Antibody recognition of a helical surface on an ArsR regulator

The surface covered by the binder lay mainly along a helix near the N terminus of the target, an ArsR transcriptional regulator from a mine drainage metagenome. It offered aliphatic side chains and threonines, with charged residues around them. The binder was an antibody Fv. All structures were computed, and every verdict on binding came from assessing those modelled interfaces, with nothing measured.

Target sequence: MEELADIIYATTMSEKKLEEYEEEIKKMIVPGEGVFLGDVTDKLKFSQTLLRGLIRRSSSLTIKGYKIDLVQES

Starting binder: VH: EVQLVQSGAEVKKPGESLKISCRGSGYTFTSHPIGWVRQMPGKGLEWMGIIILRISETRYSPSFQGQVTISADKSINTAYLQWSSLKASDTAMYYCARLEVRGGRLKYSFAYWGQGTLVTVSS VL: DIQMTQSPSSLSASVGDRVTITCRASQSSKYPLNWYQQKPGKTPKLLIYAADKLQSGVPSRFSGSGSGTDFTLTISSLQPEDFATYYCQQLSSSSTFSFGQGTKVEIK

The predicted pose of the binder on its target:
């Protein structure tokens, strides 16, 4: 839908704003289950393109299939 | 201060290859996309494409898809525009410009421009 | 794609005149409309962003207005240094940045 503009916004967003969204998403993660991409896009009013772009920049969050989860250490 | 400095003017013959450059300084190079704009002699501005440096992805205007290659070398803060085989109709001024983005919809504008690279293609 | 059509294509006006240039988009976009000035032999310069916001360092005689598909650049009192070509520009929501064809302003 808004693919180019969403990619641009995701990739130019400040580190501070990215961290704010990261914290909001972490509050939605169910231990052992993660959170569905669709639930995050609905809550934050994001497109999937924007959300995937933000998670690509994150060092603490990752996408597995249709869910977001915490990056595993080790 | 933000600066975009382009490579010098080129005089080429049809069929030759060419790679022109745009070096960014005064900011974190990967924090902003770089667009390329053509201006044929006596004509208006035409957006050719953009490179999104943080993820190394390019997008082209339909008119320029397959006609040019946009690339970058992040280690030297430089974006490139290149042709594999120049045509006389490629004679134009070529600008690079840094995209400014604020909020999701407040600002998507080119506030910083390179000085331009004049490319002349003639036999 | 959004096509941008400027009116007029060219104009001549006297120093001190009020000059109005219009830009019409083929469809509405939720992304901001910008105006650029290009003097002969010079690089383009951003004048107005977000339809009506003055870029830093731009004289207050320049103003912008409009929304949806119809936008206007106004020069309240034309000066000799305003001899230039003016372009509107907008991001399409899906694929492209589009420039208008330009409006050339000549001083009588």
């Amino acid at each position: 839908m808004e693919e180019l503009a969403d990619i641009i916004y995701a990739t130019t967003m400040s580190e501070k704003k990215l961290e704010e969204y990261e914290e909001e998403i972490k509050k939605m993660i169910v231990p052992g289950e993660g959170v569905f991409l669709g639930d995050v896009t609905d809550k934050l009013k994001f497109s999937q393109t924007l959300l995937r772009g933000l998670i690509r920049r994150s060092s603490s969050l990752t996408i597995k299939g249709y869910k977001i989860d915490l990056v595993q250490e080790s | 201060e933000v600066q975009l400095v382009q490579s010098g003017a080129e005089v080429k013959k049809p069929g030759e290859s060419l790679k022109i450059s745009c070096r960014g300084s005064g900011y974190t190079f990967t924090s902003h996309p770089i667009g390329w704009v053509r201006q044929m002699p006596g004509k208006g501005l035409e957006w050719m494409g953009i490179i999104i440096l943080r993820i190394s992805e390019t997008r082209y205007s339909p008119s320029f898809q397959g006609q040019v290659t946009i690339s970058a070398d992040k280690s030297i803060n430089t974006a490139y525009l290149q042709w594999s085989s120049l045509k006389a109709s490629d004679t134009a001024m070529y600008y690079c410009a840094r995209l400014e983005v604020r909020g999701g919809r407040l600002k998507y504008s080119f506030a910083y421009w390179g000085q331009g690279t004049l490319v002349t293609v003639s036999s | 794609d959004i096509q941008m059509t400027q009116s007029p294509s060219s104009l001549s006006a006297s120093v001190g005149d009020r000059v109005t240039i219009t830009c019409r988009a083929s469809q509405s976009s939720k992304y901001p409309l910008n105006w650029y000035q290009q003097k002969p032999g010079k690089t383009p310069k951003l004048l107005i962003y977000a339809a009506d916001k003055l870029q830093s360092g731009v004289p207050s005689r320049f103003s912008g207005s409009g929304s949806g598909t119809d936008f206007t650049l106004t020069i309240s009192s034309l000066q000799p240094e305003d001899f230039a070509t003016y372009y509107c520009q907008q991001l399409s929501s899906s694929s492209t940045f589009s420039f208008g064809q330009g409006t050339k302003v000549e001083i009588k």

Binder residues are marked HC (heavy chain) or LC (light chain) and numbered sequentially along each chain; unmarked residues belong to the target. At the outset, CDR-H2 lay against Leu4, Ile7, Ile8 and Thr11, CDR-H1 and CDR-H3 met at Thr12, and CDR-H3 joined the light chain around Glu2, Ala5 and Ile8. Each variant was made from, and compared with, the best design so far, called the baseline.

Changing HC Arg54 to Ser, in CDR-H2, was flagged as a predicted loss of affinity. The arginine had hydrogen-bonded to the backbone of Thr11 and packed against Thr11 and Arg57, despite sharing the latter's charge. The variant could not be placed with confidence, so a loss of packing by the short serine was only a possible explanation.

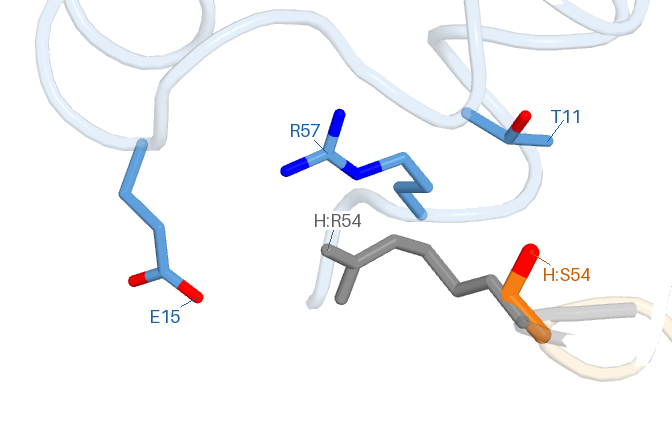
HC Arg54 to Ser near Thr11, Glu15 and Arg57, with the old side chain gray, the new one orange and target residues blue. These views use one predicted model apiece and draw its polar contacts as dashes; only those that persist from model to model count as bonds in the text.

With HC Arg54 to Trp and LC Tyr31 to His, the binder was expected to fall far short of the baseline. The changes replaced the arginine at Thr11 with a rigid ring and the CDR-L1 tyrosine on Ala5 with a smaller, more polar one. No reliable pose emerged, and neither change could be blamed individually.

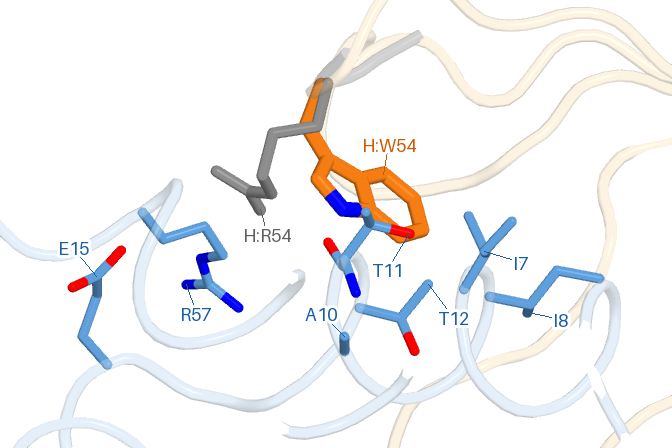
HC Arg54 to Trp, laid onto the earlier pose near Thr11, Thr12, Glu15 and Arg57.

LC Phe97 to Tyr, in CDR-L3, pushed predicted binding upward. The phenylalanine had rested on Ile8, whereas the tyrosine only grazed it, and HC Ile52 also left Ile8. Elsewhere, HC His32 gained contact with Thr12, and HC Arg105 packed against Tyr9 and hydrogen-bonded to the Lys45 backbone. The benefit may therefore have come from a resettling of the interface, since the local contacts did not explain it. This variant became the baseline.

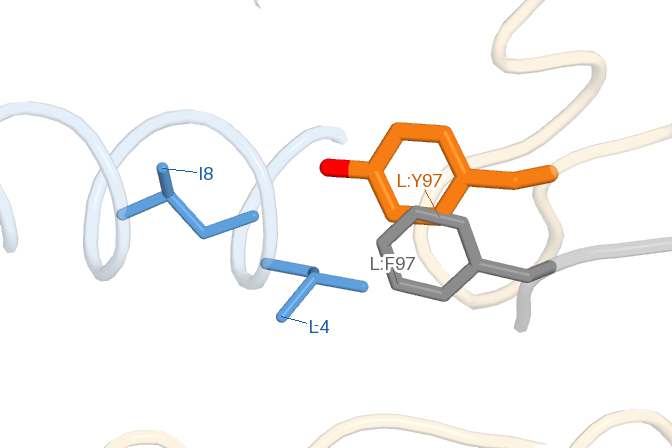
LC Phe97 to Tyr beside Leu4 and Ile8.

The combination of HC Arg105 to Ser, HC Leu106 to Arg and LC Pro32 to Gly registered as a predicted gain. In the baseline, HC Arg105 had formed a salt bridge with Asp6 and contacted Tyr9, Leu50 and the Lys45 backbone; serine merely brushed Tyr9. HC Arg106, replacing a leucine that scarcely reached Ala5, took over the contacts with Asp6 and Tyr9 and hydrogen-bonded to the Ala5 backbone. LC position 32 had no stable contact in either form. Moving the charge one step along CDR-H3 plausibly suited the helix better, although no change was tested alone. All three were carried forward.

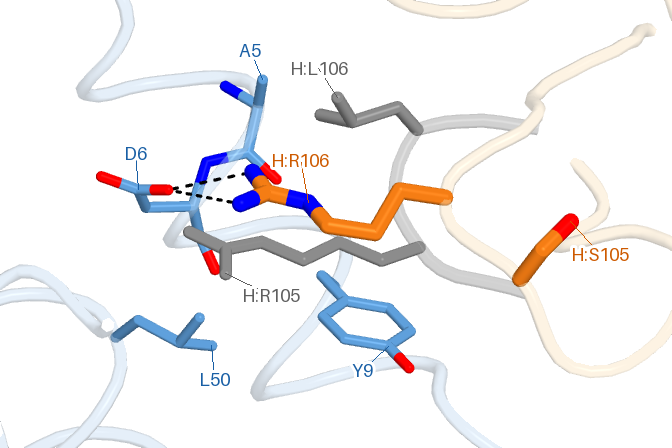
HC Arg105 to Ser and HC Leu106 to Arg near Ala5, Asp6, Tyr9 and Leu50, with the old binder laid onto the new pose.

As long as it carried HC Arg54 to Gly, the binder was predicted to trail the baseline badly. Glycine kept none of the arginine's hold on Thr11 and Arg57, and HC Tyr108 lost its packing on Ala5. Removing this side chain apparently loosened more than its own neighborhood.

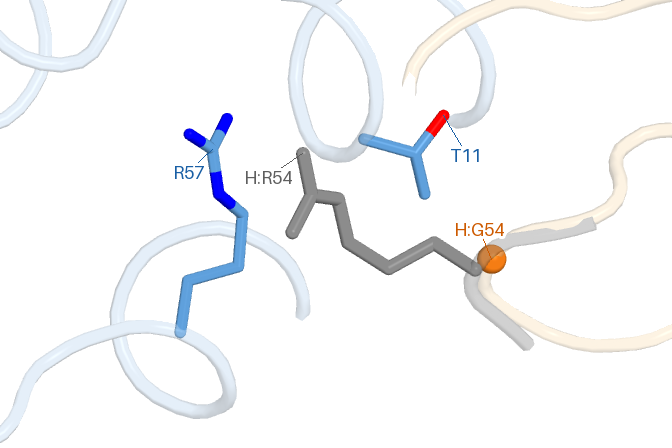
HC Arg54 to Gly beside Thr11 and Arg57.

HC Ile52 to Pro, also in CDR-H2, drove modelled binding sharply downward. Isoleucine had spanned Ile7 and Thr11, but proline reached only Ile7. HC Ile55 moved from Thr11 to Ile7, HC Pro33 moved from Thr12 to Ile8 and Thr11, and HC His32 left Thr12. The pattern suggested that the loops had slipped along the helix.

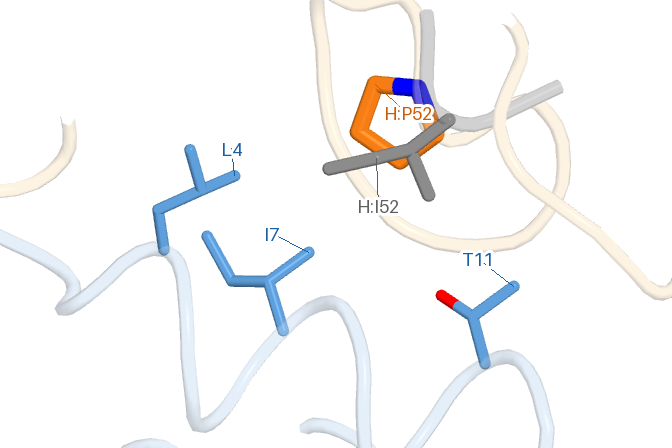
HC Ile52 to Pro among Leu4, Ile7 and Thr11.

A large predicted loss was flagged for HC Ser31 to Asn, HC Ile52 to Leu and HC Arg106 to Ile together. HC position 31, in CDR-H1, remained marginal. The leucine kept Ile7 but lost Thr11, while the new isoleucine gave up the contacts with Ala5, Asp6 and Tyr9. Salt bridges from HC Arg54 to Glu15 and from HC Glu57 to Arg56 appeared, but evidently did not compensate.

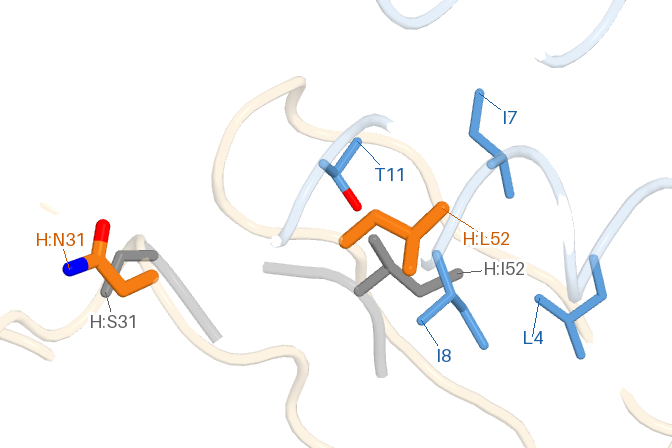
HC Ile52 to Leu and HC Ser31 to Asn near Leu4, Ile7, Ile8 and Thr11.

A variant bearing HC Ile52 to Leu and LC Ser95 to Tyr was expected to underperform the baseline by a wide margin. Leucine traded Thr11 for Ile8, and HC His32 again left Thr12. The CDR-L3 tyrosine, like the serine, only skimmed the target's N terminus. Although the changes were not separated, leucine's different branching may have fitted this site poorly.

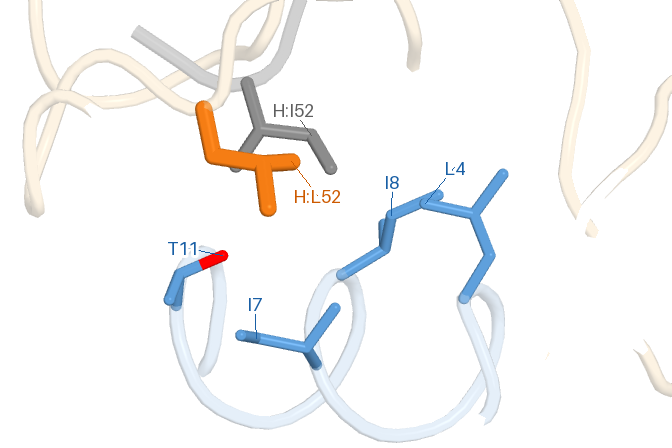
HC Ile52 to Leu among Leu4, Ile7, Ile8 and Thr11.

Pairing HC Ile52 to Leu with HC Arg54 to Ser lowered predicted binding steeply. Serine preserved the hydrogen bond to the Thr11 backbone, but neither new residue packed against Thr11, and the contact with Arg57 disappeared. Fresh contacts formed at Leu4 and Arg56, yet these and the hydrogen bond seemed a poor substitute for the lost packing.

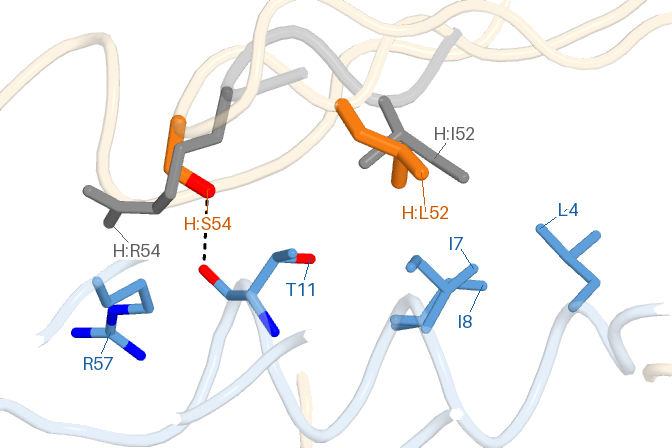
HC Ile52 to Leu and HC Arg54 to Ser near Ile7, Ile8, Thr11 and Arg57.

HC Ile52 to Met, HC Val101 to Thr and LC Ser95 to Tyr jointly signalled a large drop in predicted affinity. Methionine retained Ile7 and Thr11 and added Leu4, the tyrosine reached Glu3, and new salt bridges formed with Glu3 and Arg56. Against this, the CDR-H3 threonine lost valine's contact with Tyr9, and HC His32 left Thr12. The contacts did not readily account for so large a decline.

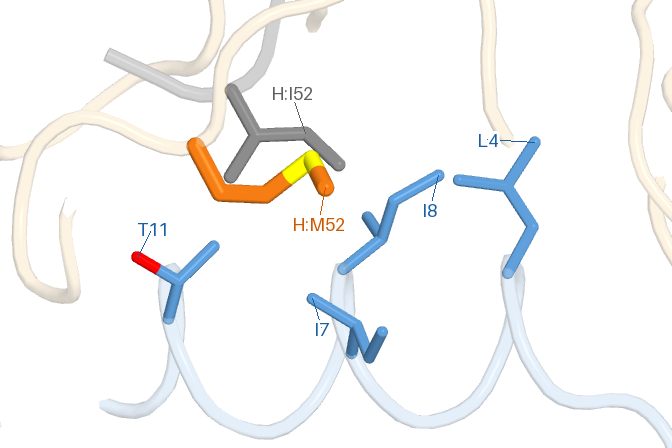
HC Ile52 to Met among Leu4, Ile7, Ile8 and Thr11.

With HC Arg59 to Gln, LC Ser92 to Gln and LC Ser93 to Arg included, the binder was predicted to lag behind the baseline. HC Gln59, in CDR-H2, still lay against Leu4. The CDR-L3 serines had only grazed the N terminus, and their longer replacements gained nothing there. The cost may have been indirect, as HC His32 left Thr12 and HC Arg106 lost its hydrogen bond to Ala5.

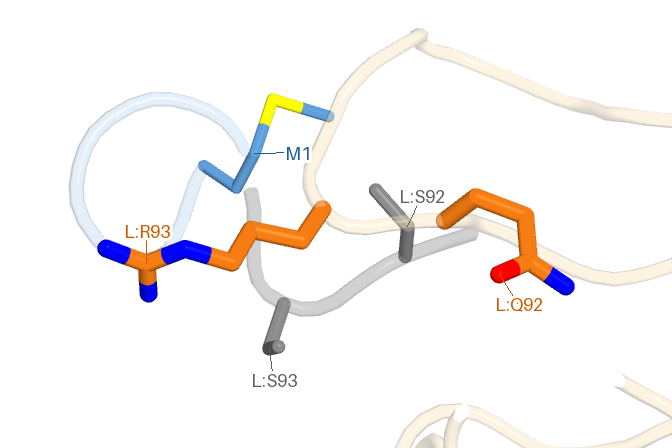
LC Ser93 to Arg and LC Ser92 to Gln near Met1.

Together, HC Arg54 to Lys, HC Arg59 to Gly and HC Arg106 to Lys sent computed binding far lower. HC Lys54 held Thr11 and remained near the like charge of Arg57, but no longer packed against it. HC Lys106 kept Asp6 and Tyr9 without the Ala5 hydrogen bond, and glycine all but abandoned Leu4. Lysine preserves charge but lacks arginine's flat guanidinium group, which may have mattered, though the glycine could equally have contributed.

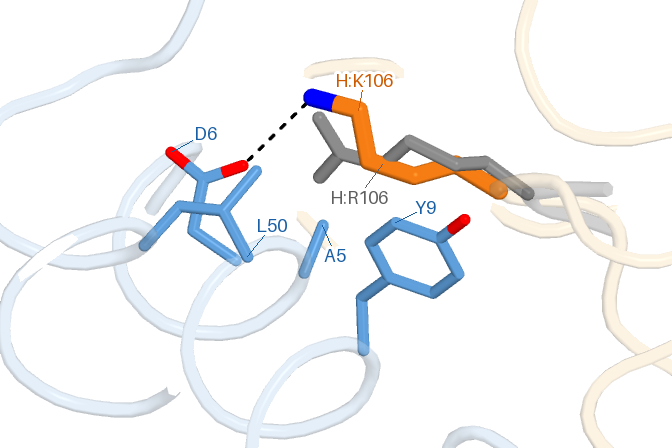
HC Arg106 to Lys near Ala5, Asp6, Tyr9 and Leu50.

The flag on HC Val101 to Asn with LC Ser92 to Thr was a large predicted loss. Valine had packed against Tyr9 and Thr12, whereas asparagine offered a hydrogen bond to Thr12 instead. The threonine made no lasting contact, and the links from HC His32 to Thr12 and HC Arg106 to Ala5 were lost. Taken with the earlier HC Thr101 variant, this suggested a preference for nonpolar packing, although neither change was isolated.

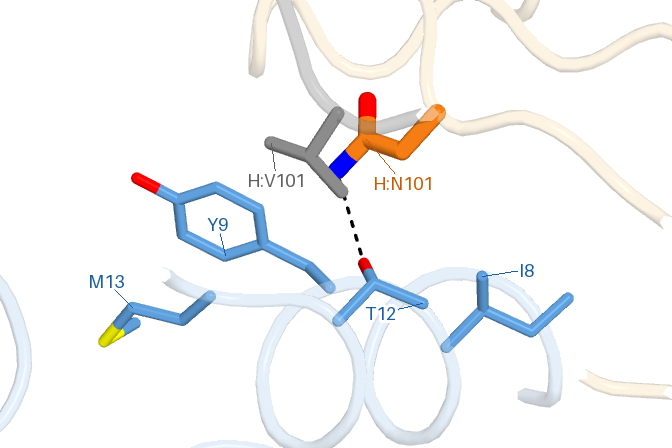
HC Val101 to Asn near Ile8, Tyr9, Thr12 and Met13.

Given HC Ile52 to Ser and HC Tyr108 to Lys, the binder was expected to fare much worse than the baseline. The CDR-H3 tyrosine had covered Ala5, Ile8 and Tyr9 and hydrogen-bonded to the Ala5 backbone. The variant's pose was uncertain, but placing polar and charged groups at two largely nonpolar contacts was a plausible cause.

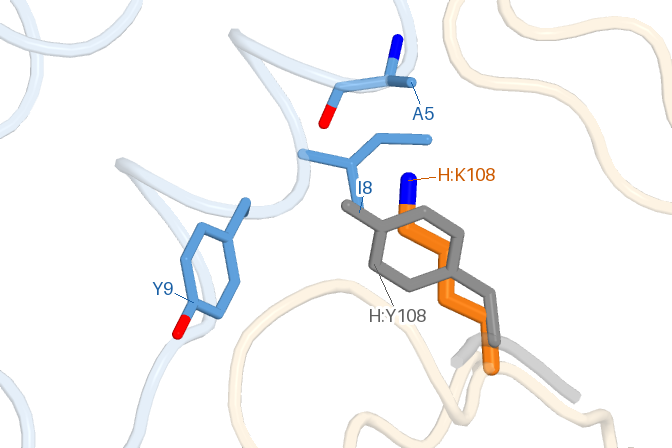
HC Tyr108 to Lys, laid onto the earlier pose near Ala5, Ile8 and Tyr9.

LC Gln55 to Glu with LC Tyr97 to Phe moved predicted binding upward. The restored phenylalanine settled on Ile8, and HC Arg59 gained a salt bridge with Glu3. LC position 55, in CDR-L2, had no consistent contact before or after. Because tyrosine had been favored earlier, either the preference at LC position 97 depended on its surroundings or the glutamate helped indirectly. Both changes entered the baseline.

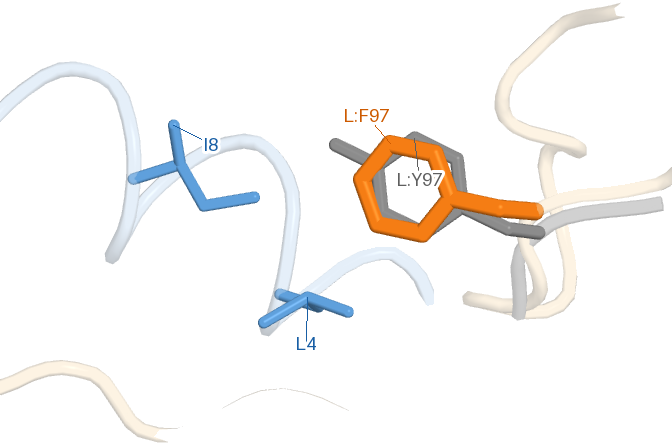
LC Tyr97 to Phe beside Leu4 and Ile8.

HC Arg54 to Asn registered as a predicted loss. Asparagine kept both the hydrogen bond and the packing at Thr11, but no longer met Arg57. Relieving the apparent charge repulsion thus brought no net benefit, perhaps because arginine's packing against Arg57 outweighed it.

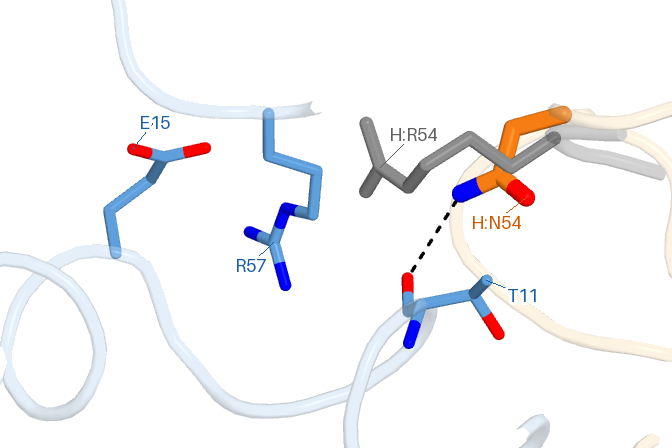
HC Arg54 to Asn near Thr11, Glu15 and Arg57.

With HC Tyr108 to Ala, LC Ser93 to Tyr and LC Phe97 to Val, the binder was predicted to fall well below the baseline, a large loss. Alanine released Ala5 and hardly reached Ile8, valine lost Ile8 altogether, and the new tyrosine remained peripheral. The Glu3 salt bridge and the hydrogen bond from HC Arg106 to Ala5 also vanished. Stripping both aromatic rings from Ile8 was the likeliest cause.

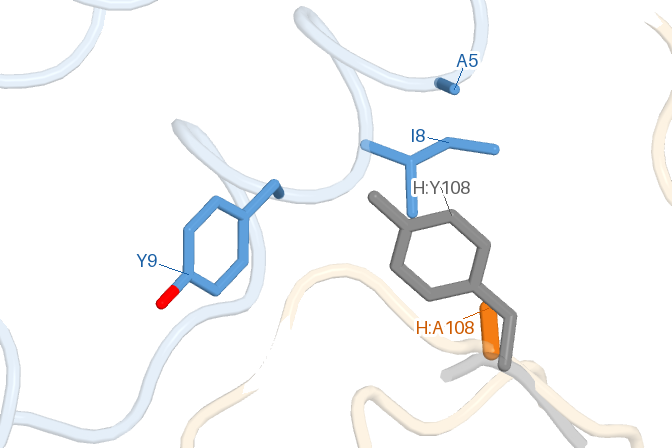
HC Tyr108 to Ala near Ala5, Ile8 and Tyr9.

The best design overall differed from the start by HC Arg105 to Ser, HC Leu106 to Arg, LC Pro32 to Gly and LC Gln55 to Glu. Its interface was modelled with confidence, and its predicted binding was far better than that of the starting design.

Final binder: VH: EVQLVQSGAEVKKPGESLKISCRGSGYTFTSHPIGWVRQMPGKGLEWMGIIILRISETRYSPSFQGQVTISADKSINTAYLQWSSLKASDTAMYYCARLEVRGGSRKYSFAYWGQGTLVTVSS VL: DIQMTQSPSSLSASVGDRVTITCRASQSSKYGLNWYQQKPGKTPKLLIYAADKLESGVPSRFSGSGSGTDFTLTISSLQPEDFATYYCQQLSSSSTFSFGQGTKVEIK

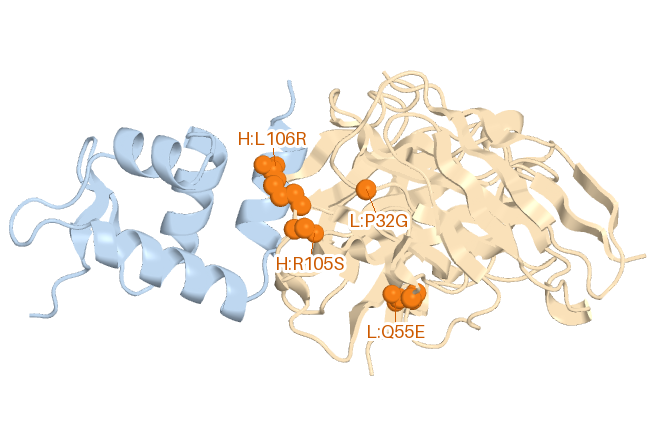
The final complex, with the target pale blue, the binder pale orange and side chains that differ from the start as orange spheres.

For this target, the predictions favored close nonpolar cover of the helix: HC Ile52 across Ile7 and Thr11, HC Val101 on Tyr9 and Thr12, and HC Leu99 with the rings of HC Tyr108 and LC Phe97 around Ile8. They favored arginine at HC position 54, gripping Thr11 and lying against Arg57, and designs with arginine at HC position 106, engaging Ala5, Asp6 and Tyr9. HC Arg59 and LC Lys30 supplied positive partners for Glu3 and Glu2.

The predictions disfavored every replacement tried for HC Arg54 or HC Ile52, along with variants that made HC position 101 polar, removed the ring at HC position 108 or enlarged the CDR-L3 serines, though much of this evidence came from combined changes. New peripheral salt bridges did not rescue variants that had lost packing on the helix.